# Substitutions in a minibinder against an M55 family metallopeptidase

The target was an M55 family metallopeptidase.

Target sequence: MRLPDNSFAAMKIFISADMEGVAGITAVEQTDPVGQPEYARSCELMTAEVRAACEGATAGGATDILVNDSHWNMRNIIHEQLPPDVRLIRGSLKPLSMNQGVDASCAAAAFVGYHAPVGTADAILDHTYTGETLYDVRINGERCSEARVNAAVAGCFGVPVIFISGDQSACADARSFLPWVEAVEVKRAIGRYAASSMSPEQARKAIAAGMQRAVASVGAGRAKPFSFASPVTLELVFTSTAKADMASLLPEAERIDGRTLRYASPDFLTVFRAFRAMMTLGASVS

Starting minibinder sequence: SSYDFSALDIIDYVEDKLKKAKSKKKRQQYIELLYFILDNFDDKEALDLAAKLIEEYKSKGNIED

Structure prediction before any mutation:
Amino acid sequence: MRLPDNSFAAMKIFISADMEGVAGITAVEQTDPVGQPEYARSCELMTAEVRAACEGATAGGATDILVNDSHWNMRNIIHEQLPPDVRLIRGSLKPLSMNQGVDASCAAAAFVGYHAPVGTADAILDHTYTGETLYDVRINGERCSEARVNAAVAGCFGVPVIFISGDQSACADARSFLPWVEAVEVKRAIGRYAASSMSPEQARKAIAAGMQRAVASVGAGRAKPFSFASPVTLELVFTSTAKADMASLLPEAERIDGRTLRYASPDFLTVFRAFRAMMTLGASVS
Amino acid sequence: SSYDFSALDIIDYVEDKLKKAKSKKKRQQYIELLYFILDNFDDKEALDLAAKLIEEYKSKGNIED
Repeated sequence: MRLPDNSFAAMKIFISADMEGVAGITAVEQTDPVGQPEYARSCELMTAEVRAACEGATAGGATDILVNDSHWNMRNIIHEQLPPDVRLIRGSLKPLSMNQGVDASCAAAAFVGYHAPVGTADAILDHTYTGETLYDVRINGERCSEARVNAAVAGCFGVPVIFISGDQSACADARSFLPWVEAVEVKRAIGRYAASSMSPEQARKAIAAGMQRAVASVGAGRAKPFSFASPVTLELVFTSTAKADMASLLPEAERIDGRTLRYASPDFLTVFRAFRAMMTLGASVS
Repeated sequence: SSYDFSALDIIDYVEDKLKKAKSKKKRQQYIELLYFILDNFDDKEALDLAAKLIEEYKSKGNIED
């Protein structure tokens, strides 16, 4: 399959930025935008890693950079601290969520500050979209991270993922389905709430260097758009039967036990929309 | 990352399915979910869209017998 025409004129890089995988972040309180004293400093740490990723992308040959704030309320990045020519998608309630802004004009995508899937040992704040609602997430029988789902969304537009940063577990997960990926481990999880971390300055240097290498390599064509094998089968284990009760209102969802729903389609975007709908239905109740 | 939830996620799914629905029975299942949104959520944009979709698709003829 021919890659998008990104090797000729434009090198547009899309960056989806999360917070849990940022060096120095280990606790929910650091990532929660409501009433948490540490949150503002976490926004600065996250913004600085994204700035480093943007600088690395430019050094690697990016001609256009689009950043999507992909954490919680999606209003965490301090735009004026990014390079002046970088565009930022800010805010929530976006149809493509963490991937909002990706399209066929993008040469590649990068994931900054990502984390491991729900149920991963030795991983900072492991979850897949919502730890309060989802106990387990599997697609085609395999545990599924936000990175894996988001890579498949980008893949629908022909966009390969070339970079990820986070803890060792997020990086290992990404390597398992993106063998070409530049994966920058900025911290090493001891458990869900403790990590040995690079200093913020060292993490930024590592991210800039990794992004430079990743972008510089796009023209070689090694990175491929990721997709799940068709048919795509989603299995969601909810944290309570009440949440599964609500999610089961979705037509075509199959309840396979008290907390588990299955949804299958040959079309990944159909599964993705169903996934978002089931999460929202489940989250509507305790 | 944590997730900002909105009934708009449910509506996005339902709208896609309504466009593809081939029978009155399928359409009615999706319309019933839209009524659930009207009764159980308070997001004004989502409620306005749900009501609009209900009006649009209740008046449509059956695509298949």

All structures and binding outcomes described here were computed, and none was measured experimentally.

## S6P/L8V/D12E

Computed binding went down with S6P/L8V/D12E, leaving the starting design as the incumbent. In the binder's first helix, D12 had rested against target R273 and formed a salt bridge with it, whereas the longer E12 paired with target R276. P6, in the N-terminal loop, kept the serine's contact with target L93, which V8 only grazed. Binder K17 also lost its hydrogen bond to target Y263. The shifted salt bridge or a stiffer loop may have been responsible, but neither was isolated.

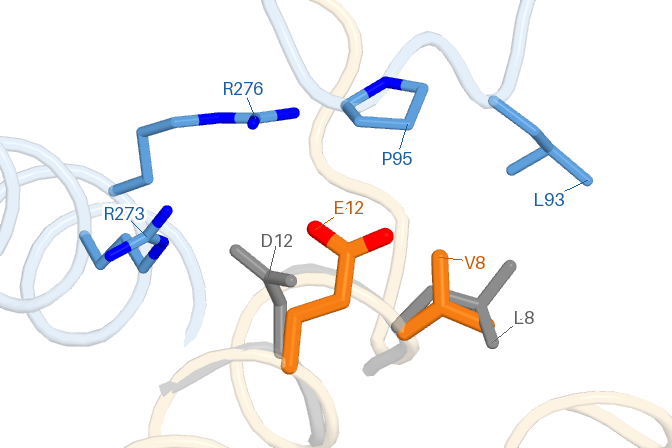
D12E and L8V near target L93, R273 and R276, with old side chains in gray, new ones in orange and target residues in blue. Each close-up shows one of several predicted models, with close polar atoms joined by dashes; a bond that most other predictions lack is treated as absent in the text.

## S2N/Y3S

S2N/Y3S left predicted affinity about level and was not retained. Binder S2 had made a backbone hydrogen bond with target W72, while Y3 lay against target Y129 and M279. In the variant, N2 bonded to the backbone of Y129, and binder S1 and S3 to that of W72. These rearranged backbone bonds may have compensated for the missing aromatic ring.

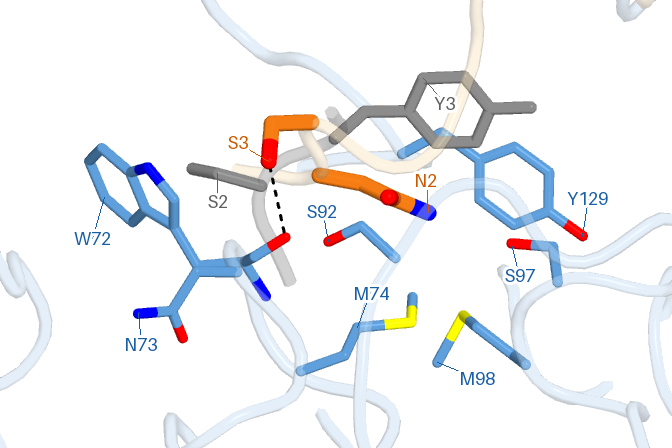
S2N and Y3S with target residues including W72, M74 and Y129.

## F5L/S6I/K17N

Predicted affinity fell sharply with F5L/S6I/K17N, and the incumbent stood. In the binder's loop, F5 had contacted target T130, M279, T280 and A283; the smaller leucine reached only T130 and M279. I6 stayed against target L93 and added a backbone hydrogen bond to T280, while N17 in the first helix lost the lysine's bond to target Y263. Poorer loop packing is a plausible cause, though the substitutions were not separated.

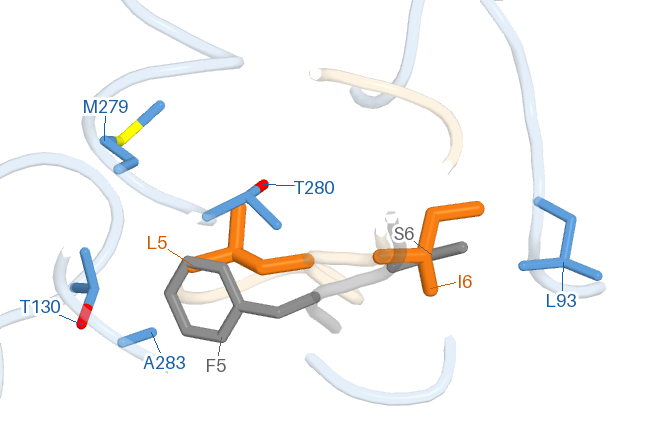
F5L and S6I beside target L93, T130, M279, T280 and A283.

## S2R/D16H

With S2R/D16H, computed binding went up, and this variant became the incumbent. R2 preserved the loop's backbone hydrogen bond with target W72 and added a salt bridge to target E132. On the first helix, D16 had hardly reached target T270 and R273, whereas H16 hydrogen-bonded to the threonine and leaned against the arginine. Either substitution could have supplied the gain, which came despite the loss of the bond between binder K17 and target Y263.

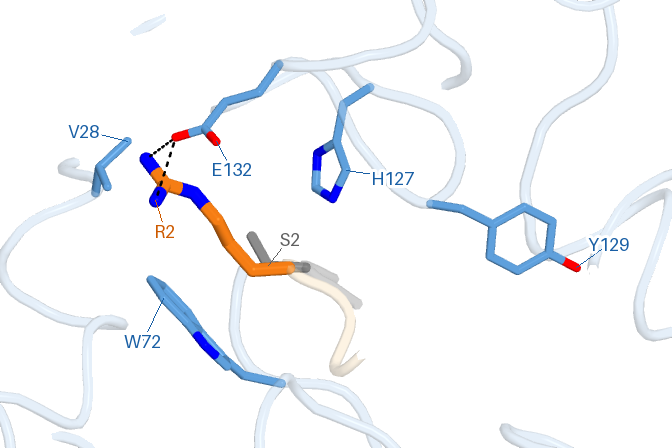
S2R with target residues including W72, Y129 and E132.

## S1I

Computed binding was essentially unchanged by S1I, so serine stayed. The backbone of binder S1 had hydrogen-bonded to target E20, H115 and H127. The isoleucine backbone bonded to both histidines and to target D18 and E146, and the residue made packing contacts that included target M98 and Y129. This polar site seemed to hold mainly the end of the backbone, gaining little from a hydrophobic side chain.

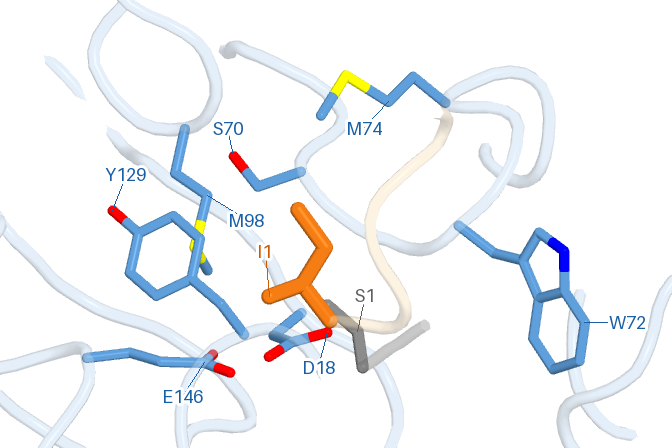
S1I among target residues including D18, S70, M98, Y129 and E146.

## Y13Q

Predicted affinity held roughly steady with Y13Q, and the incumbent was kept. From the first helix, Y13 had contacted target L250, Y263, R273, A274 and A277, with hydrogen bonds to Y263 and the backbone of target P251. Glutamine retained only the Y263 bond and the packing against R273 and A274. Binder Y30 picked up a bond to the P251 backbone, but the contacts do not fully explain why losing the ring cost so little.

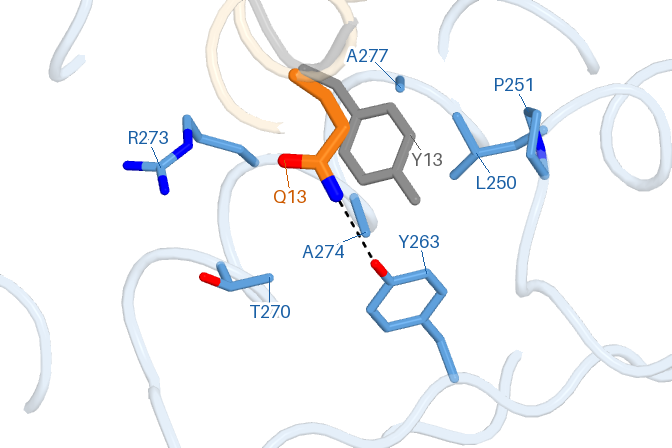
Y13Q facing target residues including P251, Y263, R273 and A274.

## L33F

Predicted affinity rose with L33F, which joined S2R/D16H in the incumbent. On the binder's second helix, leucine had contacted only target L250, while phenylalanine spanned target L249, L250, P251 and L281. Nearby, binder Y30 gained a hydrogen bond to the P251 backbone. As the sole substitution, L33F accounted for the gain, probably because its broad ring covered this nonpolar patch more completely.

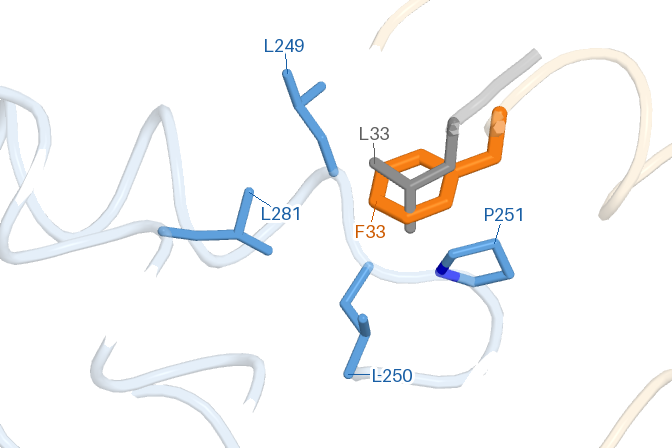
L33F against target L249, L250, P251 and L281.

## F33G

F33G sent computed binding steeply down, and phenylalanine was retained. Glycine made no lasting contact with the target patch that the ring had covered, and the neighboring binder residues Q29 and Y30 lost interactions with target P251. Removing the side chain probably left a hydrophobic gap, and the flexibility of glycine may also have weakened the helix.

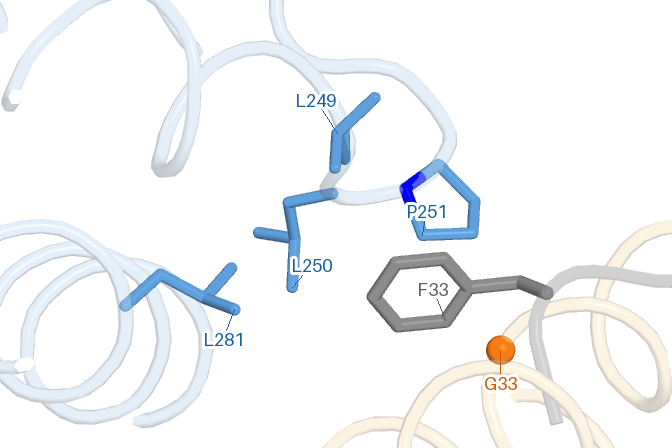
F33G beside target L249, L250, P251 and L281.

## A7P/D9E/I10F

A7P/D9E/I10F produced a large fall in predicted affinity and was dropped. The contacts of these first-helix residues changed too little to explain it. P7 brushed target T280 as alanine had, E9 kept the salt bridge to target R276, and F10 met the same target residues as isoleucine: A277, T280 and L281. Proline may have altered the start of the helix, or the ring may have crowded L281, with which binder F41 lost contact.

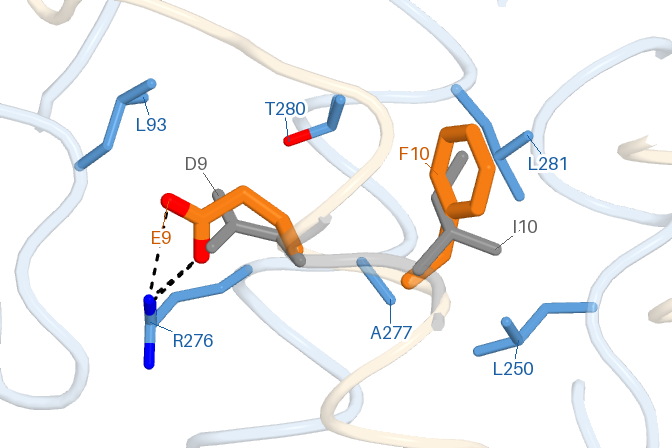
I10F and D9E near target R276, A277, T280 and L281.

## R2K/D4I

There was little change in computed binding with R2K/D4I, and neither substitution was adopted. K2 lay against target W72 and formed a salt bridge with target E132, but lacked the arginine's backbone bond to W72. I4 exchanged the aspartate's hydrogen bond to target S92 for packing against W72, and binder Y3 gained a backbone bond with target Y129. Gains and losses in the loop appeared to cancel.

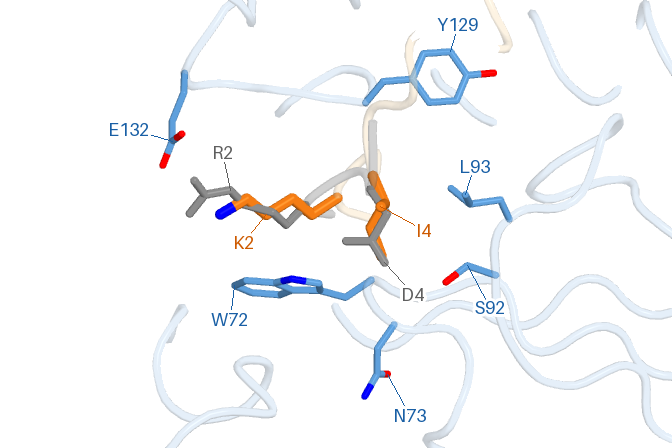
R2K and D4I with target residues including W72, S92 and E132.

## K17R

K17R made no appreciable difference to predicted affinity, so the incumbent remained. Binder K17 already formed a salt bridge with target E252 in that design. Arginine preserved the pairing and added contact with target T270, which apparently contributed little.

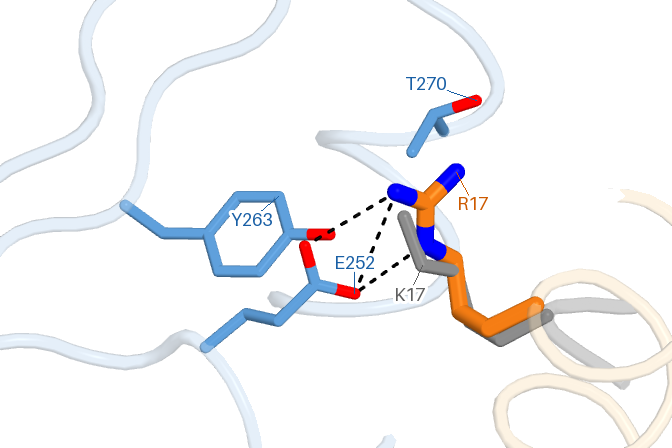
K17R near target E252, Y263 and T270.

## I37E

Computed binding went far down with I37E, and isoleucine was kept. This second-helix residue had made only glancing contact with target L281, while glutamate settled against target L249. Binder Y30 also lost its bond to the backbone of target P251. A carboxylate beside leucines would give up water without gaining a charged partner, which may explain why a position with so little contact was so sensitive.

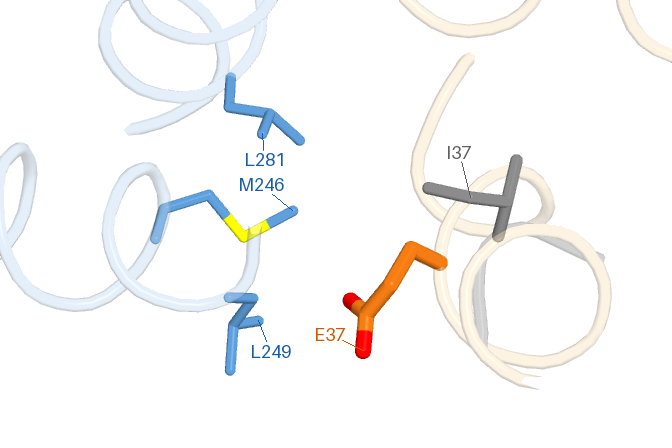
I37E beside target M246, L249 and L281.

## D4E/I10E

With D4E/I10E, predicted affinity fell markedly, and the variant was set aside. E4 maintained the loop's hydrogen bond to target S92 and added contact with target N73. E10 occupied the isoleucine's place against target A277, T280 and L281, so the partners stayed the same while the chemistry changed. Burying a charge on that largely nonpolar surface is the likelier cause, although I10E was not tested alone.

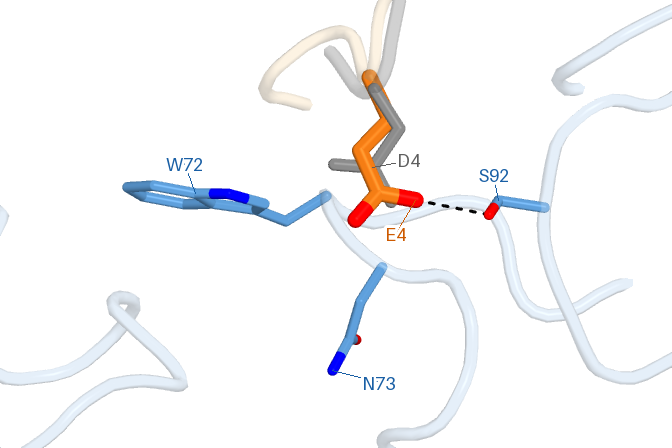
D4E near target W72, N73 and S92.

## R2H/D12E/Y13E

R2H/D12E/Y13E brought computed binding down substantially and did not displace the incumbent. H2 lost the backbone bond with target W72. Binder D12 had formed salt bridges with target R273 and R276, but E12 held no stable contact. E13 paired with R273 while giving up the tyrosine's interactions with target L250, P251 and Y263. Because Y13Q had been tolerated, loss of the ring alone seems an insufficient reason; the added charge or the other substitutions probably contributed.

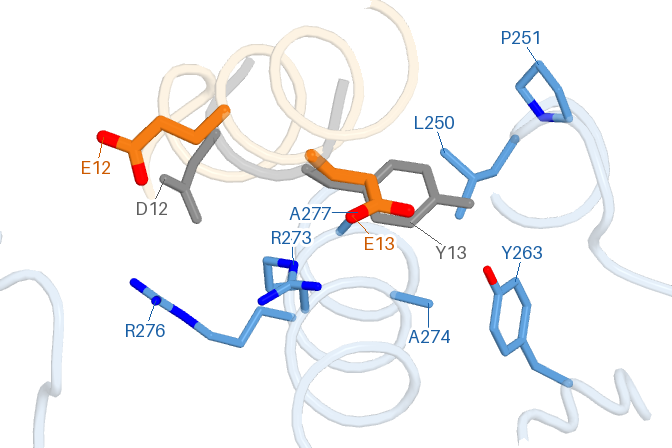
Y13E and D12E facing target residues including Y263, R273 and R276.

## D4M/F5P/K17R

Predicted affinity rose with D4M/F5P/K17R, and all three substitutions entered the incumbent. M4 traded the hydrogen bond to target S92 for packing against target W72 and N73. P5 kept the phenylalanine's contacts with target T280 and A283 but not T130 or M279, and binder Y3 gained hydrogen bonds to the backbones of target Y129 and R276. R17 again paired with target E252 and touched T270.

Since K17R alone had been neutral, the gain probably arose in the loop. Proline may have fixed a favorable backbone shape, but its effect could not be separated from that of methionine.

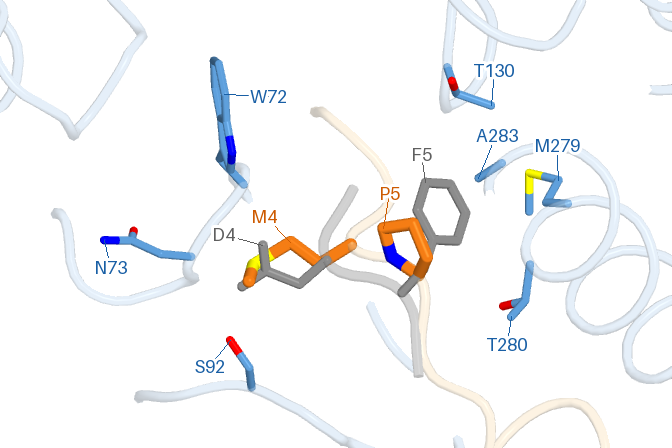
F5P and D4M with target residues including W72, N73, T280 and A283.

## R17M

Computed binding stayed about the same with R17M, and arginine was retained. Methionine gave up the salt bridge to target E252 and only skimmed that residue and target Y263 and T270, while binder K20 gained a hydrogen bond to T270. The salt bridge therefore appeared dispensable or easily offset.

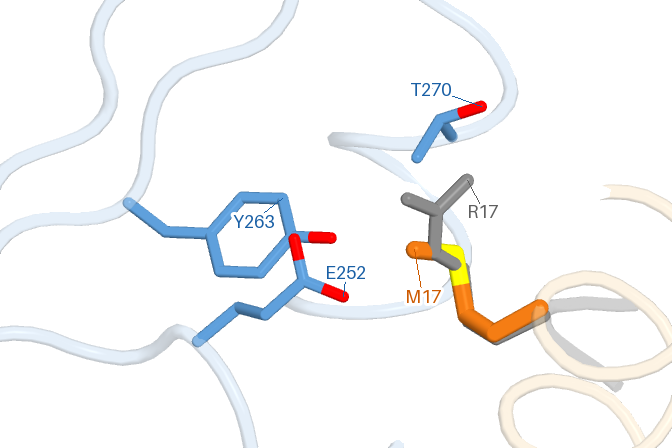
R17M near target E252, Y263 and T270.

## The combined design: S2R/D4M/F5P/D16H/K17R/L33F

The best design overall carried S2R/D4M/F5P/D16H/K17R/L33F. Its predicted affinity was far above that of the starting design, and its interface was modelled with confidence.

Final minibinder sequence: SRYMPSALDIIDYVEHRLKKAKSKKKRQQYIEFLYFILDNFDDKEALDLAAKLIEEYKSKGNIED

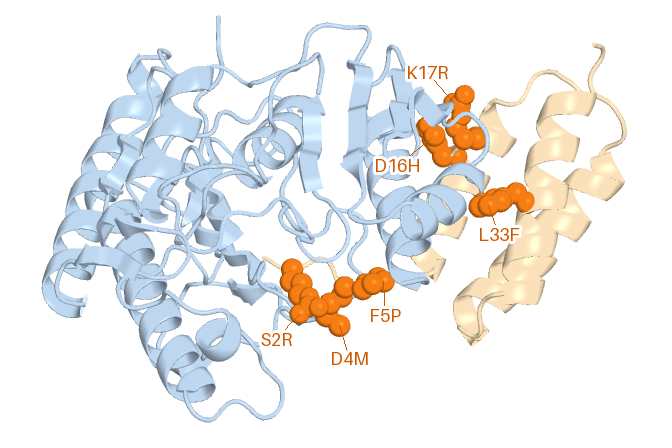
The whole final complex, with the target in pale blue, the binder in pale orange and the side chains that differ from the start as orange spheres.

The predictions most clearly favored hydrophobic cover over target L249, L250, P251 and L281. Phenylalanine served best among the residues tried at binder position 33, supported by isoleucine at positions 10 and 37. Beside this patch, the favored design paired binder D9 and D12 with target R276 and R273 and placed binder H16 against target T270. Binder position 13 accepted tyrosine or glutamine, and position 17 accepted lysine, arginine or methionine.

In the binder's N-terminal loop, the predictions favored backbone hydrogen bonds to the target, a basic residue at position 2 near target E132, and methionine and proline together at positions 4 and 5, although these side-chain preferences came from combined substitutions. The clearest things to avoid were glycine at binder position 33 and glutamate at position 37. Glutamate at position 10, 12 or 13 and proline at position 6 or 7 also warrant caution, as each appeared only in combined variants whose predicted affinity fell.